Reading a nanobody interface on a gamma-glutamylcyclotransferase family protein

The starting design was a nanobody modelled against a gamma-glutamylcyclotransferase family protein from Desulfobulbus, or possibly one domain of it. All structures and binding effects described here were computed, and none was measured.

Target: MNQFLFVYGTLKQGFPNHSLMKGAYCIGAGHTARKFAMYKHVVPYVIKGQAVTHIHGEVYSIHPSMLETLDLFEGNPVWNCRELVDVVLDADASQVSAWMYFSDTAVGDLVESGVYTRD

Starting nanobody: QVQLVESGGGLVQPGGSLRLSCAASGIILSDYAVGWYRQAPGKQRELVARSISPDLSRYADSVKGRFTISRDNDKSTVYLQMNSLKPEDTAVYYCNIIPVSDDASPGDISWGQGTQVTVSS

Predicted structure:
Amino acid sequence: MNQFLFVYGTLKQGFPNHSLMKGAYCIGAGHTARKFAMYKHVVPYVIKGQAVTHIHGEVYSIHPSMLETLDLFEGNPVWNCRELVDVVLDADASQVSAWMYFSDTAVGDLVESGVYTRD
Amino acid sequence: QVQLVESGGGLVQPGGSLRLSCAASGIILSDYAVGWYRQAPGKQRELVARSISPDLSRYADSVKGRFTISRDNDKSTVYLQMNSLKPEDTAVYYCNIIPVSDDASPGDISWGQGTQVTVSS
Repeated sequence: MNQFLFVYGTLKQGFPNHSLMKGAYCIGAGHTARKFAMYKHVVPYVIKGQAVTHIHGEVYSIHPSMLETLDLFEGNPVWNCRELVDVVLDADASQVSAWMYFSDTAVGDLVESGVYTRD
Repeated sequence: QVQLVESGGGLVQPGGSLRLSCAASGIILSDYAVGWYRQAPGKQRELVARSISPDLSRYADSVKGRFTISRDNDKSTVYLQMNSLKPEDTAVYYCNIIPVSDDASPGDISWGQGTQVTVSS
């Protein structure tokens, strides 16, 4: 039974770690229904406890077994945790419940747009 | 293709120290986050330390204050200094690296064989 994963960082299409999404099906671009804060120091960190903006990214349909691999990659529970959140799909404004990784530590500069970009 | 070779494990008494090394030949290490994982028999592999940059490292609660992750970019080598070792630290230790810059190679990084650490009472 597949689940949804919302990715906003280096797992996105065209980013360095996207190969870890091999085998997942991209549903499309979207944004979180609730507001959070994204910070950047080398990579992005999203914090639950600050309501700054909607976080933008991509939603994937994943096999549940991928969560074990992704938890190791993301460093759960040492580095971050994952929770189900509502994501609004850009194409049709429909909502899905998707896993999302959060950091408990704000590191670096605030990304006011909620969009992680290269450079 | 990135190859990771762990070394420096061994048998040590409780309270002892070991320094693990991970050779990551053929890459510019500064383009990567680096981490040490461990797996005890019958348990899931777990992250014990990770360094994203020289000024950002995190540790599992069970090893805080005892383990220190470091790197030498010139030698493309990652280290884990383990002090005050306990029997519960007995495990095979693995390193891993994760691309964090556009200059890094694509991120399909295979686990190495690891290095055994045994802390015998």

Residues are numbered sequentially along each chain, without an antibody numbering scheme. The binder sat across several target loops and adjoining helical residues. From CDR2, R50 hydrogen-bonded to the backbone of target F73 and lay against W79, while R58 also leaned on W79 and formed a salt bridge with D104. Binder I52, S53 and L56 met target V42, H41 and V107, respectively.

From CDR3, I98 rested on target F73, the P99 backbone hydrogen-bonded to N17, V100 covered V42 and V43, and D102 lay against R118. Framework Y37 touched target L72. Each round altered the best design so far, the template, and was judged against it.

1. With V100A introduced in CDR3, the predicted affinity of the binder for the target fell. The valine had rested on target V42 and V43, and alanine lacks the two methyl branches that would fill that space. The variant could not be placed reliably, so lost hydrophobic packing is only an inference.

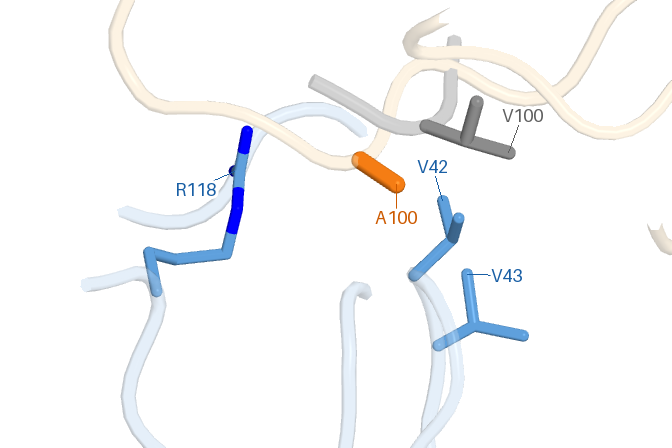
V100A beside target V42, V43 and R118, with the old side chain gray, the new one orange and target residues blue. Each close-up shows one of several predicted models, with close polar atoms joined by dashes; the text goes by what most predictions agree on, which may be fewer bonds.

2. In the variant combining L56S in CDR2 with P99L in CDR3, the binder's modelled hold was much weaker. L56 had touched target V107, and the P99 backbone had hydrogen-bonded to target N17. Serine removes nonpolar surface, and replacing proline frees the backbone, so either could have done harm. No dependable pose emerged, and the two effects could not be separated.

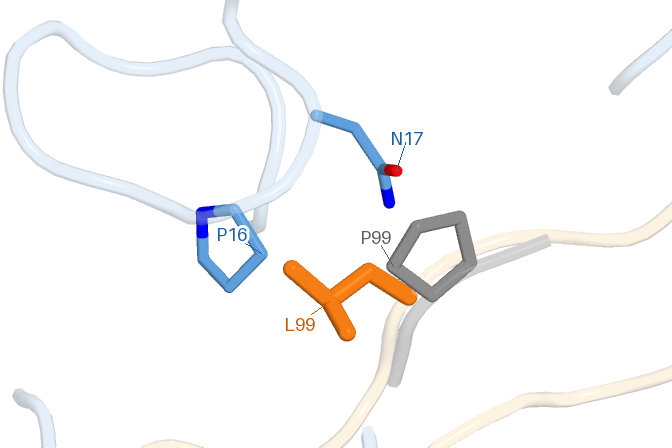
P99L with target P16 and N17.

3. There was reason to expect that I52F, in CDR2, made binding weaker. The isoleucine had sat against target V42. Phenylalanine is also hydrophobic, but its broad, rigid ring may have fitted poorly where a compact branched chain had been. Its contacts remained unknown because the complex could not be modelled with confidence.

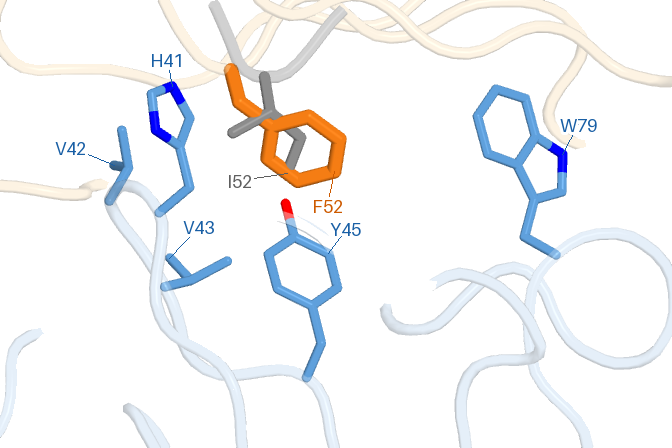
I52F among target H41, V42, V43, Y45 and W79.

4. The S101I form, altered in CDR3, was predicted to grip the target about as tightly as the template. Serine and isoleucine both merely grazed target P16, so the added nonpolar surface apparently found little to bury against. A hydrogen bond appeared elsewhere, between binder R58 and target T105, without evident benefit. The serine stayed.

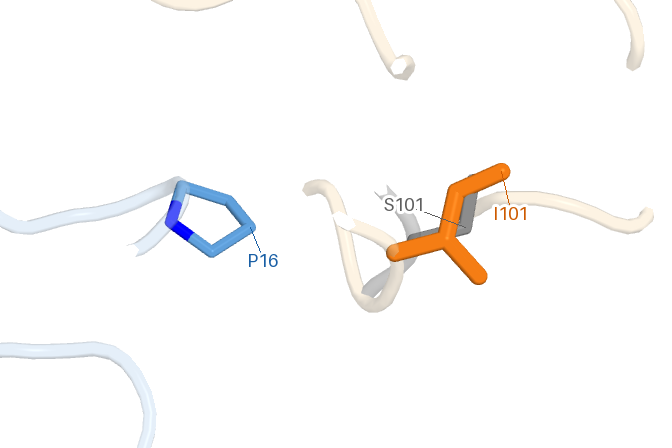
S101I next to target P16.

5. For the R50F variant, in CDR2, computed affinity fell relative to the template. The arginine had done two jobs, lying against target W79 and hydrogen-bonding to the F73 backbone. A phenyl ring might manage the first but has no donor for the second. That is a plausible cause, although there was no trustworthy pose to check it against.

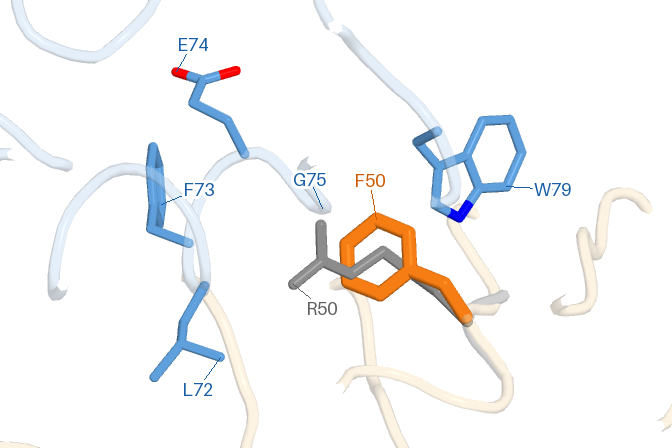
R50F with target L72, F73, E74, G75 and W79.

6. Against the target, the R58K form was predicted to perform far better than the template. At this CDR2 position, lysine preserved the arginine's packing on target W79 and its salt bridge with D104, and added hydrogen bonds to the W79 backbone and to S103. Binder I52 also reached target V43. A compact ammonium group on a flexible chain probably suited these clustered acceptors better than the wide, flat guanidinium. R58K entered the template.

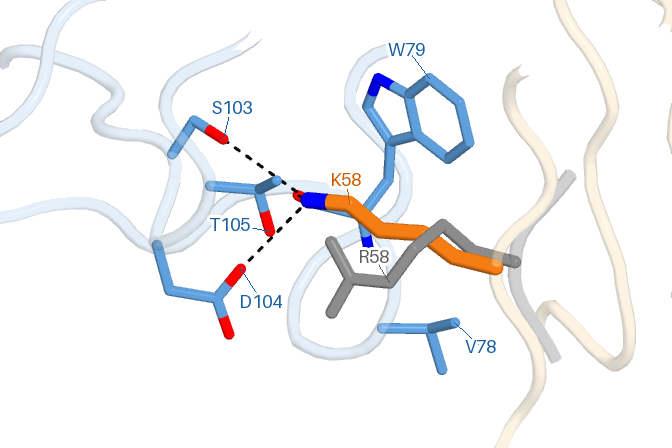
R58K with target V78, W79, S103, D104 and T105.

7. With V100D introduced, modelled affinity fell sharply. The aspartate still touched target V42 and found a hydrogen bond to Y116, but gave up V43. CDR2 contacts shifted too: I52 left target V43 for H41, L56 left Y45 for T105, and S53 lost its bond to H41. Binder W111 picked up target L72. These gains presumably could not repay the cost of putting a carboxylate against a nonpolar patch.

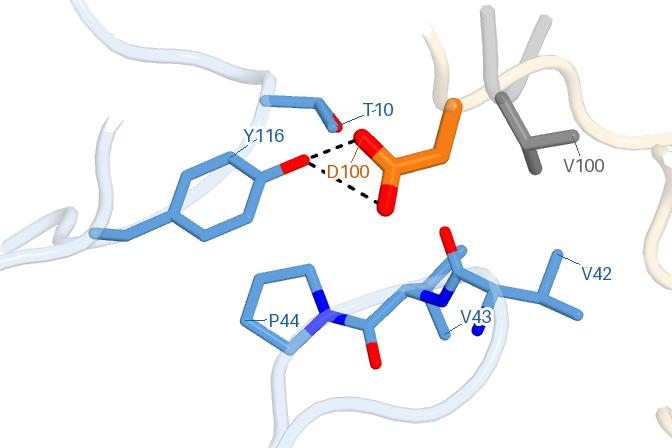
V100D with target T10, V42, V43, P44 and Y116.

8. In the R50V variant, the predicted hold on the target was much weaker. Valine still touched target W79 but could not hydrogen-bond to the F73 backbone. Other contacts went as well: binder I52 with target V43, L56 with W79, and the bond from the binder's G107 backbone to S19. Together with R50F, this suggested that nonpolar contact alone could not replace the arginine's long reach and hydrogen bonding.

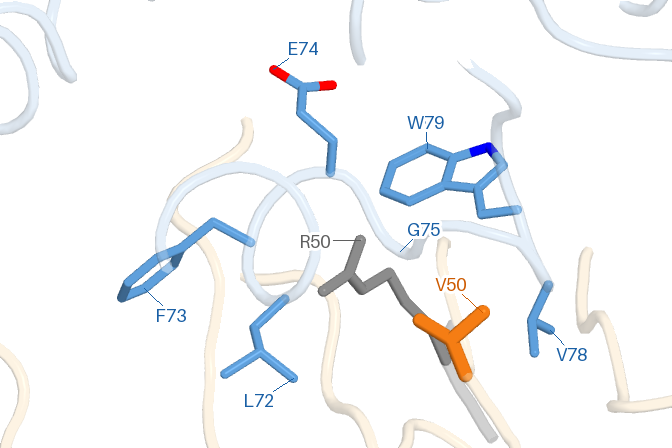
R50V with target L72, F73, E74, G75, V78 and W79.

9. I52Y was expected to make binding far weaker. In this template the isoleucine nestled among target V42, V43 and W79. Like phenylalanine before it, tyrosine gave no convincing pose. The likeliest reading was that an aromatic ring was the wrong shape for this space, with the hydroxyl perhaps adding a cost of burial.

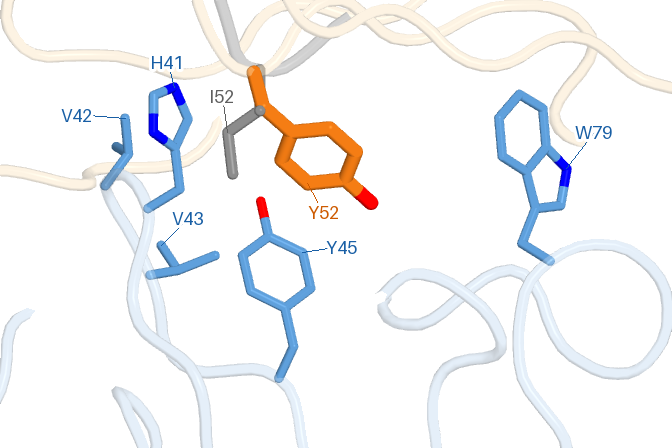
I52Y among target H41, V42, V43, Y45 and W79.

10. The V100W form was computed to grip the target less tightly. The indole kept target V43 and reached W79, but lost V42. Binder I52 came away from both target valines, and S53 lost its bond to H41, although K58 gained one to T105. The large ring seemed to make its own contacts at the expense of neighbouring CDR2.

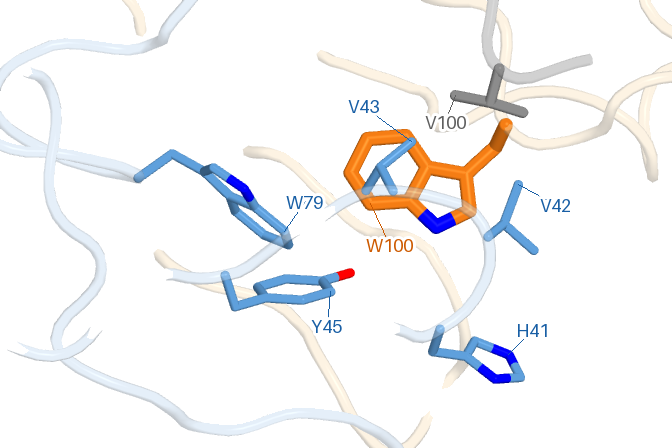
V100W among target H41, V42, V43, Y45 and W79.

11. For the variant carrying both I52L and V100L, predicted affinity fell relative to the template. Both original residues had packed against target V42 and V43. Now L52 retained only W79, and L100 scarcely reached the valines. Again binder S53 lost its bond to H41 while K58 gained one to T105. Neither substitution could be blamed alone, but since both preserved hydrophobicity, the result pointed to shape: leucine branches one carbon farther from the backbone.

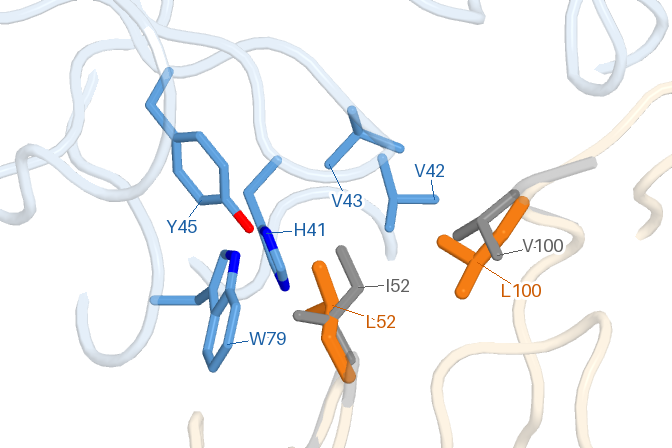
I52L and V100L with target H41, V42, V43, Y45 and W79.

12. Against the target, the S57T form was predicted to perform better than the template. Both serine and threonine only brushed target W79, while binder I52 lost V43 and L56 lost V107, so the contacts did not explain the gain. The branched threonine may have steadied CDR2, but that is conjecture. S57T joined R58K in the template.

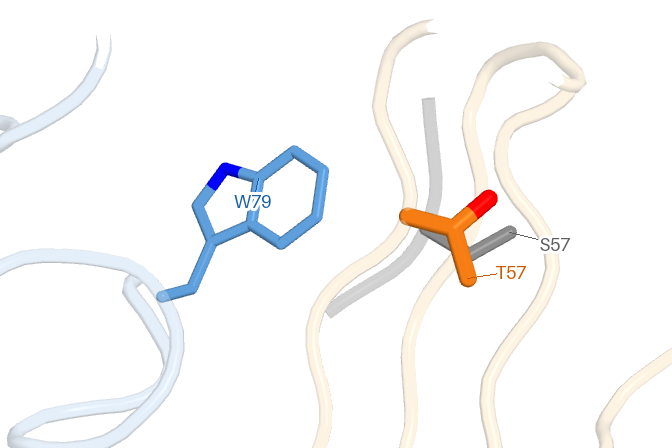
S57T beside target W79.

13. With S53D in CDR2 and I109M in CDR3 introduced together, computed affinity rose. The aspartate kept the serine's hydrogen bond to target H41 and also packed against that residue. I109 had made no consistent contact, whereas the longer, flexible methionine settled onto target L20, L72 and F73, a nonpolar surface presented by helices. Binder R50 added a bond to the L72 backbone. Either substitution, or both, could have accounted for the gain, and both were carried forward.

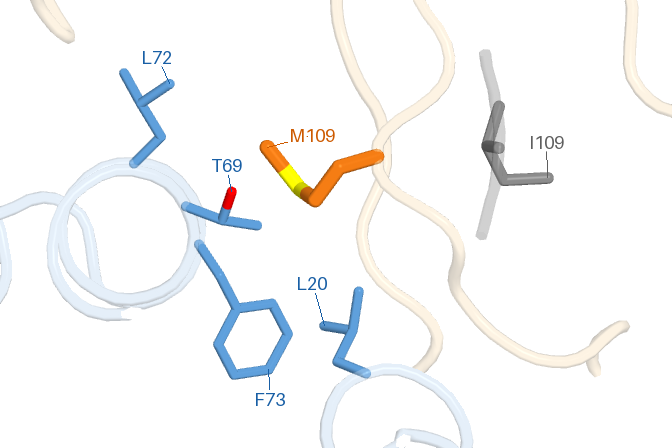
I109M with target L20, T69, L72 and F73, the old binder laid onto the new pose.

14. In the variant with the two reversions D53S and K58R, the modelled hold was weaker. The serine barely reached target H41, losing the aspartate's packing and hydrogen bond. The arginine kept the W79 contacts and the D104 salt bridge, but bonded to T105 instead of S103. New contacts from binder L56 to target Y45 and between the backbones of binder G107 and target P16 did not compensate. The decline agreed with the lysine preference in round 6, so it could not establish the aspartate's own contribution.

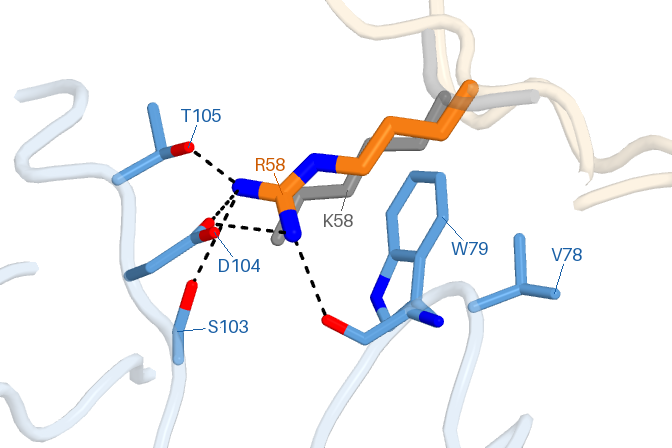
K58R with target V78, W79, S103, D104 and T105.

15. G107S, in the binder's CDR3, was expected to make binding neither stronger nor weaker. The backbone hydrogen bond to target S19 survived, and the serine added packing against N17 and L20. There was evidently room for a small side chain, but the extra contact brought no clear predicted benefit, and the glycine remained.

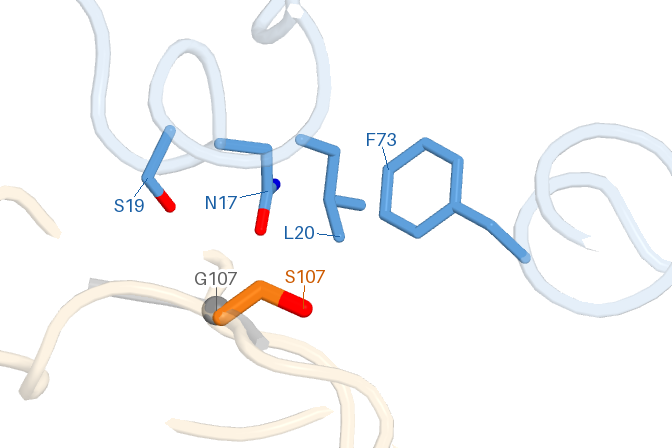
G107S with target N17, S19, L20 and F73.

16. The K58H form was predicted to grip the target far less tightly. Histidine still lay against target W79 and bonded to T105, but lost the D104 salt bridge and the bonds to S103 and the W79 backbone. Being shorter and mostly neutral, it probably lacked the reach and charge that lysine and arginine shared. The lysine stayed.

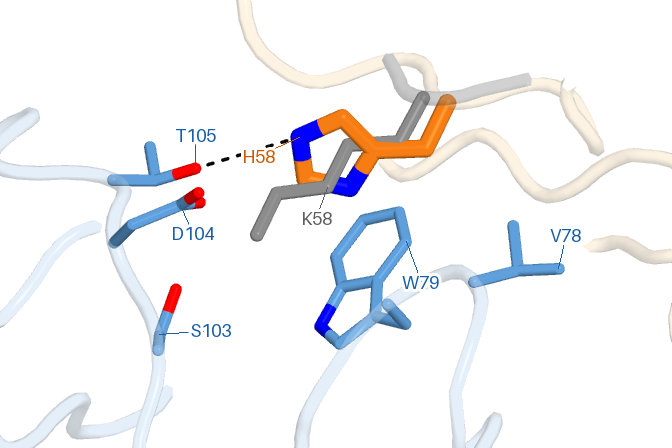
K58H with target V78, W79, S103, D104 and T105.

The best design was the template from round 13, carrying S53D, S57T, R58K and I109M. It had a confidently modelled interface and was predicted to bind far better than the starting nanobody.

Final nanobody: QVQLVESGGGLVQPGGSLRLSCAASGIILSDYAVGWYRQAPGKQRELVARSIDPDLTKYADSVKGRFTISRDNDKSTVYLQMNSLKPEDTAVYYCNIIPVSDDASPGDMSWGQGTQVTVSS

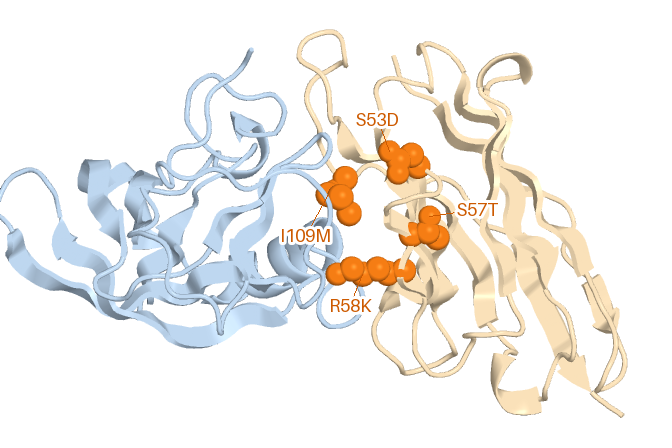
The whole final complex, with the target pale blue, the binder pale orange and side chains that differ from the start as orange spheres.

For this target, the predictions favored long, positively charged binder residues around its W79. Lysine at 58 packed there while reaching the W79 backbone, S103 and D104, and arginine at 50 packed there while bonding to the L72 and F73 backbone. Over target V42 and V43, they favored compact, beta-branched hydrophobic residues, namely isoleucine at 52 and valine at 100.

They also favored threonine at binder position 57, for unclear reasons, and, as a pair, aspartate at 53 against target H41 with methionine at 109 on L20, L72 and F73. Binder Y37 and I98 contacted that helical surface too, and D102 formed a salt bridge with target R118, though these three were never varied.

The predictions argued against nonpolar replacements at binder position 50, histidine at 58, aromatic rings at 52, and a smaller, bulkier or acidic residue at 100. Leucines at both 52 and 100 were also disfavored, as was L56S combined with P99L. Adding bulk at 101 or 107 made little predicted difference.